# Designing a minibinder for a Streptomyces DUF6292 family protein

This site poses a mixed chemical problem. An exposed strand edge offers backbone hydrogen bonds, while the surface beside it scatters acidic side chains among aromatic and aliphatic ones. A binder has to cover the greasy parts without leaving buried charges unpaired.

The target is a DUF6292 family protein from Streptomyces, possibly a single domain of it: MHNAPAPLPHDPYANAVMAALAAEGLLDPDESWTEYASDNGVVMLMEATISLDTDRARNAGWTHGATLLWTQIDGWSWGPDTATAGRLQYTEPLITGTVVPAPENVVRAAAILLDGQAGASRLPVSGTARPAASTVPPAIQAALDEDAEAIDTDDYAPTSETLRQLAAYVAE

The starting design is a minibinder of 71 residues: RRIHIQLVSARPVGPGDDDDEIVEMEFEVYDADDPEPIAVLRQEVLAAGPLTRSELIYRTLRLLRPEIRGL

Modelled complex:
Amino acid sequence: MHNAPAPLPHDPYANAVMAALAAEGLLDPDESWTEYASDNGVVMLMEATISLDTDRARNAGWTHGATLLWTQIDGWSWGPDTATAGRLQYTEPLITGTVVPAPENVVRAAAILLDGQAGASRLPVSGTARPAASTVPPAIQAALDEDAEAIDTDDYAPTSETLRQLAAYVAE
Amino acid sequence: RRIHIQLVSARPVGPGDDDDEIVEMEFEVYDADDPEPIAVLRQEVLAAGPLTRSELIYRTLRLLRPEIRGL
């Protein structure tokens, strides 16, 4: 039996984004998740997948819905869903300027996307991060393994600044 | 829903063109609420010579997204 890890490093941030979307009626409450993949403790993927409200997406012309994607590398992107779960027609940047934009930036971008193709032509929008935590919490660093010092040197590991920005969403 | 994915092996299974190599990657997929894996995924990928291990794993996981979402 394999013990699942504690909450993922990006879970607090993803939850804050989902809460902000839900508050504006933009979230499909049943179709969101986060993923974490590692190799010998080195983070290879932190991903959040958020489905926008199905009726609104359909009314905007996204026939099978629209999905927002976040990774530690690309930040936020989006794509129209296909009939096949998990398969997007294409992906495009949603927000530029930071990998970890404040949740209200994501709400604004999602609302623009739900204006349909005319809205999508105005993406990506600029986003800004909230102030980062001053340090990465020890539990997050321990979860990243013995190669934590390589974080800023591996192109596919999160940066220390990204981790501090994610840490700002950890509830006390 | 929270999904945890663990790479459990990455092994060469054949040559590709030129300096490339075909690698089979095996992943165990967990739902955060379940200590047993909900799936084991295997994917053969072309490890092109300039790609780093991290990049190869990242790309492979993105390729597997539809299968993971189908769980």
């Amino acid at each position: 039996m394999h013990n699942a890890p504690a909450p993922l490093p990006h879970d607090p941030y993803a939850n804050a984004v989902m809460a902000a979307l839900a508050a504006e009626g933009l979230l499909d409450p049943d179709e969101s998740w986060t993923e974490y993949a590692s190799d010998n403790g080195v983070v290879m993927l932190m991903e959040a997948t958020i489905s926008l409200d199905t009726d609104r997406a359909r009314n905007a012309g996204w026939t099978h819905g629209a999905t927002l994607l976040w990774t530690q590398i690309d930040g936020w992107s989006w794509g129209p869903d296909t009939a096949t779960a998990g398969r997007l027609q294409y992906t495009e940047p949603l927000i530029t300027g930071t990998v970890v934009p404040a949740p209200e930036n994501v709400v604004r971008a999602a609302a623009i996307l739900l204006d349909g193709q005319a809205g999508a032509s105005r993406l990506p929008v600029s986003g800004t991060a909230r102030p980062a935590a001053s340090t990465v919490p020890p539990a997050i660093q321990a979860a990243l393994d013995e190669d934590a010092e390589a974080i800023d040197t591996d192109d596919y590991a999160p940066t220390s600044e990204t981790l501090r920005q994610l840490a700002a969403y950890v509830a006390e | 829903r929270r999904i945890h994915i663990q790479l459990v092996s990455a092994r060469p299974v054949g040559p590709g063109d030129d300096d490339d190599e075909i690698v089979e990657m095996e992943f165990e997929v967990y739902d955060a609420d379940d200590p047993e894996p909900i799936a084991v995924l295997r994917q053969e990928v072309l490890a092109a010579g300039p790609l780093t291990r991290s990049e190869l794993i990242y790309r492979t996981l993105r390729l597997l997204r539809p299968e993971i979402r189908g769980l």

All structures and effects described here come from computation, and none was measured in an experiment.

The binder lays its first strand along target residues Ser32 to Tyr36 and rests a helix on the neighboring surface. Every swap is in the binder, and each design is made from, and compared with, the best design so far.

## The paired strand and the helix beside it

Q: What happens with arginine in place of Gln6, leucine in place of Glu55 and glycine in place of Tyr58?

A: Predicted binding is weaker. In the starting helix, Glu55 hydrogen-bonds to target Tyr156, while Tyr58 lies against target Leu45, Ile73 and Tyr156 and hydrogen-bonds to target Thr71 and Asp74. Gln6, on the strand, hardly reaches the target. The new design cannot be placed reliably, but removing the whole side chain at 58 is a plausible cost.

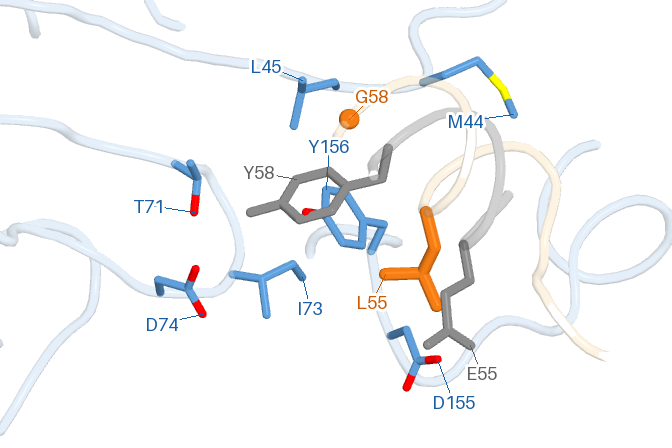
Glycine in place of Tyr58 and leucine in place of Glu55 near target Leu45, Asp74 and Tyr156, with old side chains gray, new ones orange and target residues blue. Only one of the repeated predictions is pictured each time, with dashes for its possible hydrogen bonds; only those that persist from model to model count as bonds in the text.

Q: How does the binder fare with tryptophan in place of both Arg1 and Ile5, and leucine in place of Arg62?

A: Predicted affinity is much lower, and no dependable model of the complex emerges. Arg1 and Ile5 pair with the target strand through their backbones, and tryptophan may be too bulky beside target Ala37. Leucine also cannot replace the salt bridges from Arg62 to target Glu47 and Asp74.

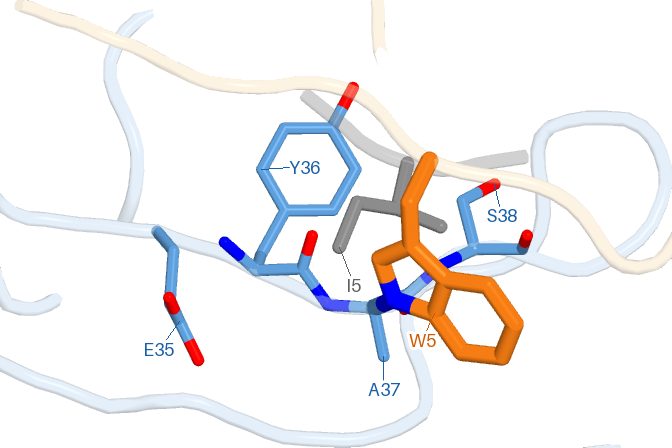
Tryptophan in place of Ile5, beside target Glu35, Tyr36, Ala37 and Ser38.

Q: What about lysine in place of Arg62, with tryptophan in place of Ile68?

A: Predicted binding is about the same. Lysine keeps the salt bridge to target Asp74 but loses the one to target Glu47. Further along the helix, Trp68 leans on target Glu35, which isoleucine only grazed. Either positive side chain seems serviceable at 62, and the starting design remains the best design so far.

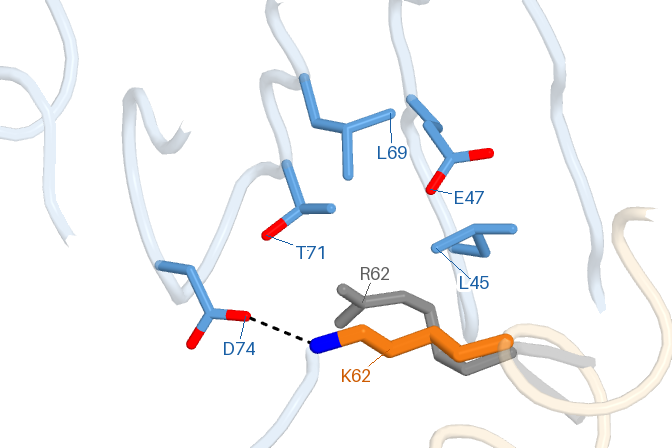
Lysine in place of Arg62, near target Glu47 and Asp74.

Q: What follows from glutamate in place of Leu7 and aspartate in place of Ile68?

A: The pair is computed to be strongly unfavorable. Leu7 rests against target Asp39, and Ile68 sits near target Glu35. The new arrangement is uncertain, but each swap would bring an acid toward an acid, so repulsion is a likely cause.

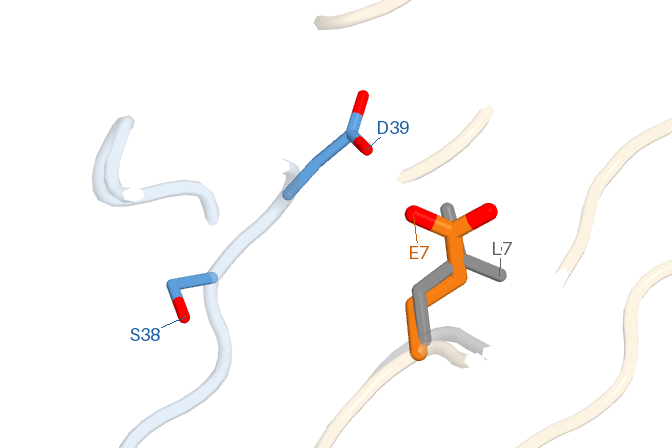
Glutamate in place of Leu7 near target Ser38 and Asp39, with the variant laid onto the earlier design's pose.

Q: What is the effect of glutamine in place of Arg1 and methionine in place of Ile3?

A: Predicted affinity is essentially unchanged, and neither swap is kept. Both positions retain their backbone hydrogen bonds to the target strand, which need no particular side chain. Gln1 touches target Trp33 as arginine did, while the side chain at 3 shifts from target Glu35 to Trp33.

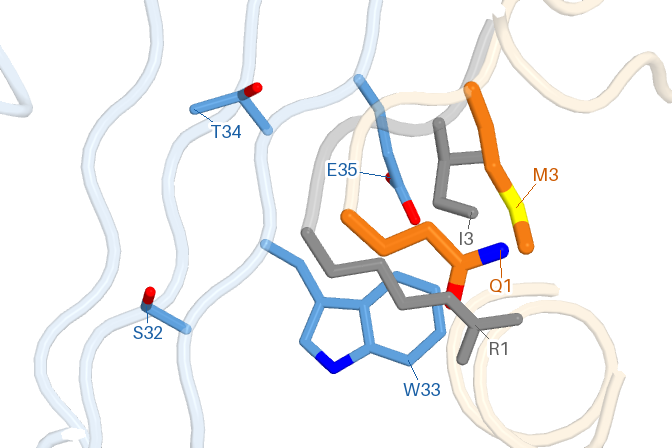
Methionine in place of Ile3 and glutamine in place of Arg1, along target Ser32 to Glu35.

## The helix face and its flanking contacts

Q: How does a design with arginine in place of Ile57 and methionine in place of Arg69 compare?

A: It is expected to be a weaker binder. Ile57 sits against target Asp39 and Met44, and Arg69 against target Trp33, Thr49 and Gly86. One swap puts a charge into a partly greasy contact and the other removes a polar tip. With no trustworthy pose, their effects cannot be separated.

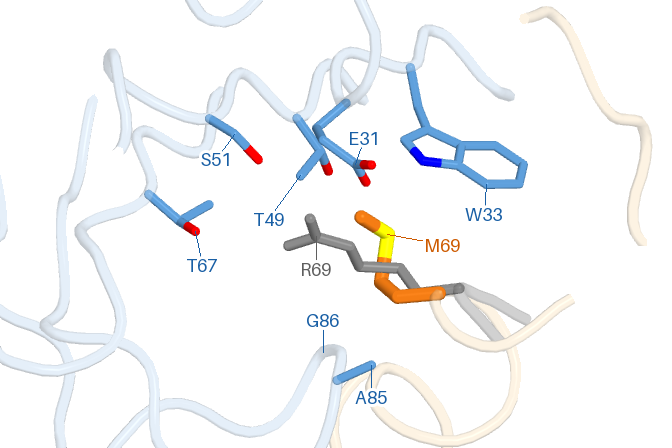
Methionine in place of Arg69, near target Trp33, Thr49 and Gly86.

Q: And alanine in place of Arg2, threonine in place of Ile5 and glutamine in place of Arg69?

A: Together they are computed to be roughly neutral and are not kept. Ala2 gives up a salt bridge to target Asp11 and a hydrogen bond to the backbone of target Pro5. Thr5 adds hydrogen bonds to target Glu35 and the backbone of target Ser38, and Gln69 still meets target Trp33 and Gly86. Gains may offset losses, but arginine does not appear essential at either 2 or 69.

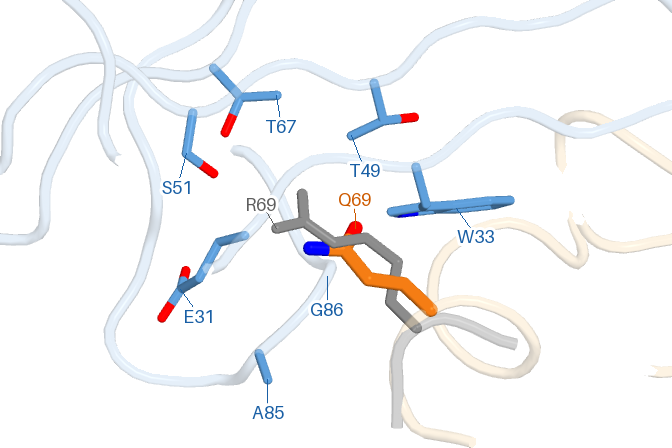
Glutamine in place of Arg69, near target Trp33, Thr49 and Gly86.

Q: What comes of tyrosine in place of Ile57 and phenylalanine in place of Arg69?

A: Predicted affinity is lower, and the binder's position is left in doubt. A ring may fit poorly where Ile57 met target Met44. Alternatively, position 69 may need a polar end, since its surroundings include target Glu31 and Thr49 as well as Trp33.

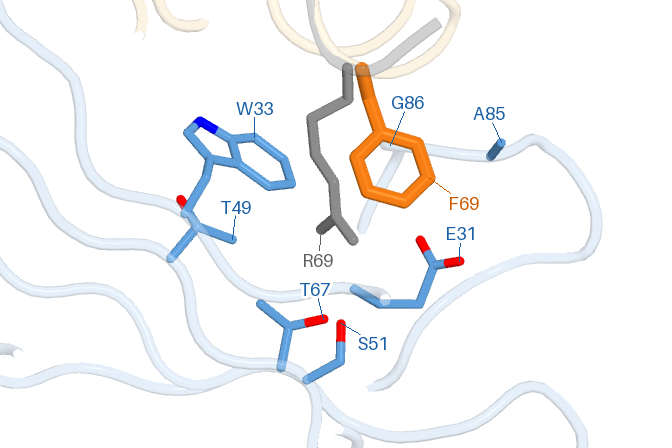
Phenylalanine in place of Arg69, near target Glu31, Trp33 and Thr49.

Q: What happens with valine in place of Gln6, alanine in place of Ser54 and leucine in place of Pro66?

A: The combination is computed to be unfavorable. Alanine cannot make the hydrogen bond from Ser54 to target Asp154, and leucine changes the shape that Pro66 presents to target Gly86 and Arg87. Either could matter more than the peripheral Gln6, though the model is too uncertain to tell.

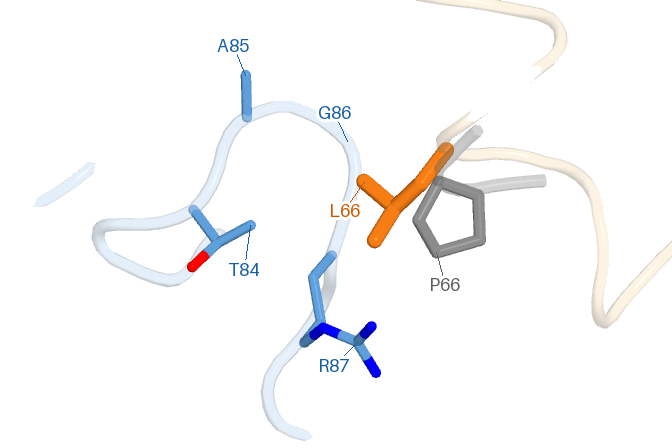
Leucine in place of Pro66, beside the target loop from Thr84 to Arg87.

Q: How do phenylalanine in place of Tyr30, alanine in place of Glu36 and arginine in place of Tyr58 affect binding?

A: Predicted binding holds about level, so the starting design stays. Phe30, on the second strand, keeps the contact with target His2, and the loop residue at 36 had little to lose. Arg58 still lies along target Leu45 and Tyr156 and forms a salt bridge with target Asp74, while binder Arg62 loses its own bridge to that acid. Position 58 seems to accept different long side chains with polar ends.

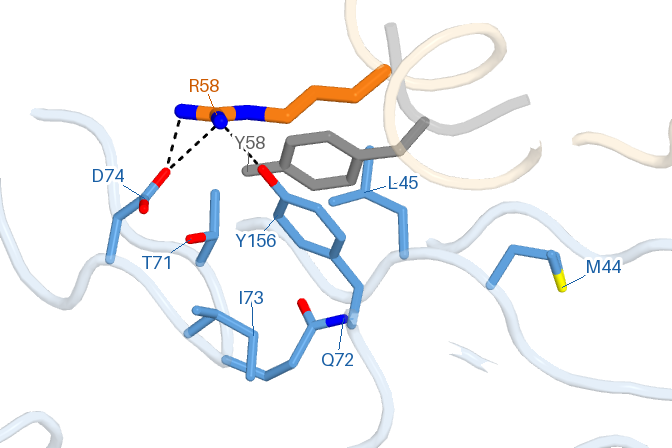
Arginine in place of Tyr58, among target Leu45, Asp74 and Tyr156.

## Side chains along the strand edge

Q: What is the result of phenylalanine in place of Ile3 and leucine in place of Pro35?

A: Predicted binding is stronger, and this becomes the best design so far, with both swaps carried forward. Phe3 preserves the backbone pairing and spans target Trp33 and Glu35, where isoleucine reached only Glu35. In the loop, Leu35 gives up proline's contact with target Met1 and only brushes the target. The ring's broader coverage is the likelier explanation, although it is not tested alone.

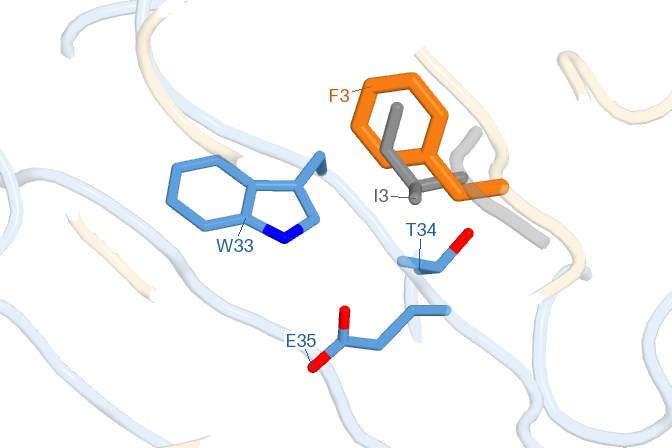
Phenylalanine in place of Ile3, beside target Trp33, Thr34 and Glu35.

Q: What about leucine in place of Ile5, methionine in place of Ala32 and glutamate in place of Pro66?

A: This design is expected to be a weaker binder. Leu5 keeps the strand pairing but loses touch with target Glu35. Yet Met32 gains contact with target Ala4, Pro5 and Tyr36, and Glu66 adds a salt bridge to target Arg87, so the contacts do not readily explain the result. Position 5 may prefer the beta-branched shape shared by isoleucine and threonine.

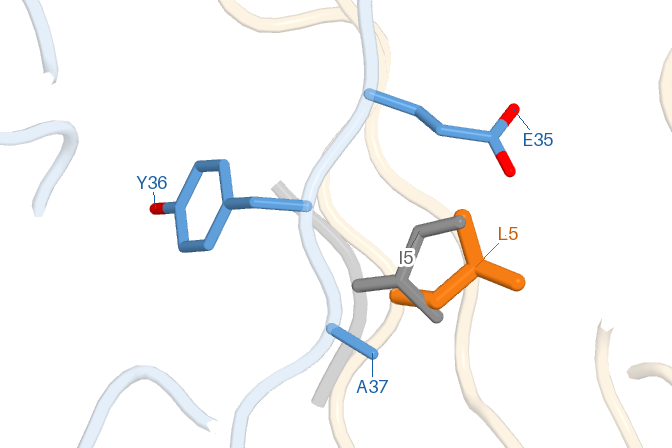
Leucine in place of Ile5, beside target Glu35, Tyr36 and Ala37.

Q: How does the design respond to tryptophan in place of Phe3, glutamate in place of Asp31 and threonine in place of Arg53?

A: Predicted affinity is lower. Trp3 loses the contacts with target Trp33 and Glu35 and the backbone bond to target Thr34, suggesting that the larger ring does not fit. On the helix, Thr53 gives up the salt bridge to target Asp39. Position 31 has no lasting contact in either form.

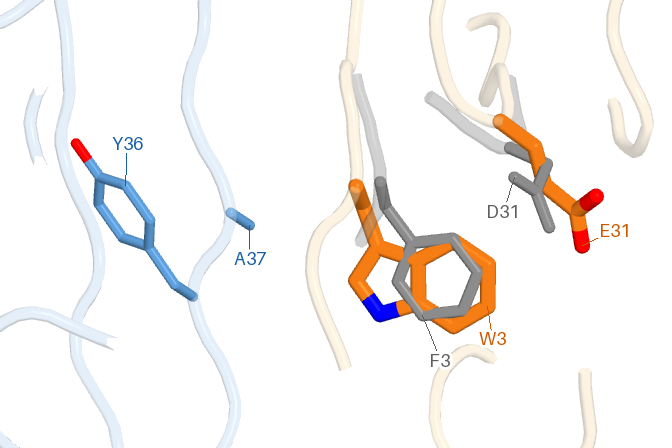
Tryptophan in place of Phe3 and glutamate in place of Asp31, with target Tyr36 and Ala37 drawn and the old binder laid onto the new pose.

## The ends of the strand and helix

Q: What follows from tyrosine in place of Arg2, arginine in place of Ser54 and asparagine in place of Glu55?

A: Predicted binding is much stronger, and all three swaps enter the best design so far. Tyr2 trades the salt bridge to target Asp11 for broad contact with target His10, Asp11 and Thr34 to Tyr36. Where serine hydrogen-bonded to target Asp154, Arg54 forms a salt bridge, and it also bonds to the backbone of target Val43 and Met44 while lying along target Tyr156. Asn55 stays against that tyrosine and removes a negative charge near an acidic surface. Any of the three may contribute.

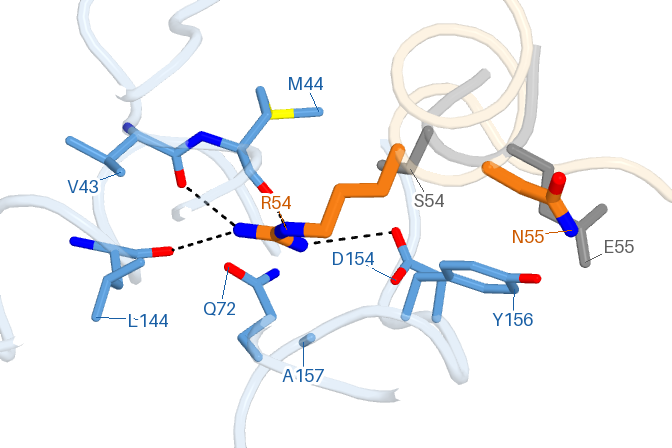
Arginine in place of Ser54 and asparagine in place of Glu55, near target Val43, Met44, Asp154 and Tyr156.

Q: What happens with asparagine in place of both Phe3 and Arg65, and serine in place of Arg69?

A: These swaps are computed to be strongly unfavorable, and the binder finds no reliable placement. Phe3 and Arg69 both meet target Trp33, Arg65 touches target Leu69 and Gly86, and Arg69 now forms salt bridges with target Glu31 and Asp81. The shorter side chains probably cannot cover this patch.

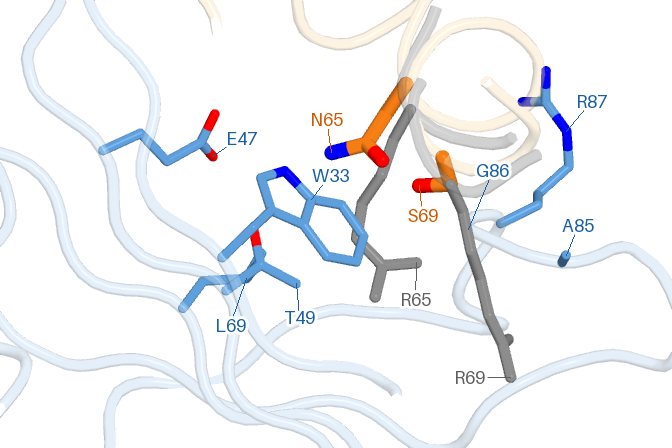
Serine in place of Arg69 and asparagine in place of Arg65, near target Trp33, Leu69 and Gly86.

Q: What is the effect of arginine in place of Tyr2 and phenylalanine in place of Pro66?

A: Predicted binding is weaker. Arg2 regains the salt bridge to target Asp11 and touches target Pro5 and Leu8, but loses target His10, Thr34 and Glu35. Phe66 meets target Gly86 and Arg87 just as proline did. This suggests that the tyrosine's coverage is worth more than the salt bridge, although every design that replaces Pro66 also does worse.

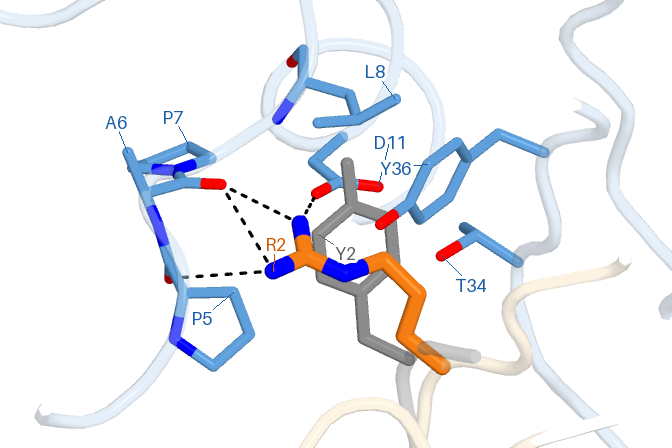
Arginine in place of Tyr2, near target Pro5, Leu8, Asp11 and Tyr36.

## What this target wants from a binder

The best design overall carries Tyr2, Phe3, Leu35, Arg54 and Asn55. Its interface is modelled with confidence, and its predicted binding is much stronger than that of the starting design.

Its sequence is: RYFHIQLVSARPVGPGDDDDEIVEMEFEVYDADDLEPIAVLRQEVLAAGPLTRRNLIYRTLRLLRPEIRGL

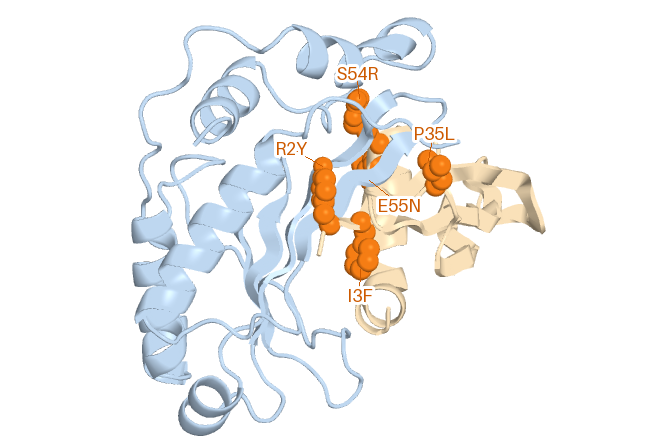
The whole final complex, with the target pale blue, the binder pale orange and side chains that differ from the start as orange spheres.

The predictions favor a strand whose backbone pairs with target Thr34, Tyr36 and Ser38 through binder positions 1, 3, 5 and 7. They favor tyrosine at 2, phenylalanine at 3 over target Trp33 and Glu35, and a compact, beta-branched residue at 5.

On the helix, they favor positive charges facing the target's acids: Arg53 to Asp39, Arg54 to Asp154, and arginine or lysine at 62 to Asp74. Positions 58 and 69 appear to suit long side chains with polar ends, such as tyrosine or arginine at 58 and arginine or glutamine at 69. Ile57, Arg65 and Pro66 are best retained.

The predictions argue against acids at 7 and 68, tryptophan at 3 or 5, nonpolar residues at 62 or 69, and very short side chains at 58 or 69. Because the swaps come in groups, each preference is an inference about the individual position.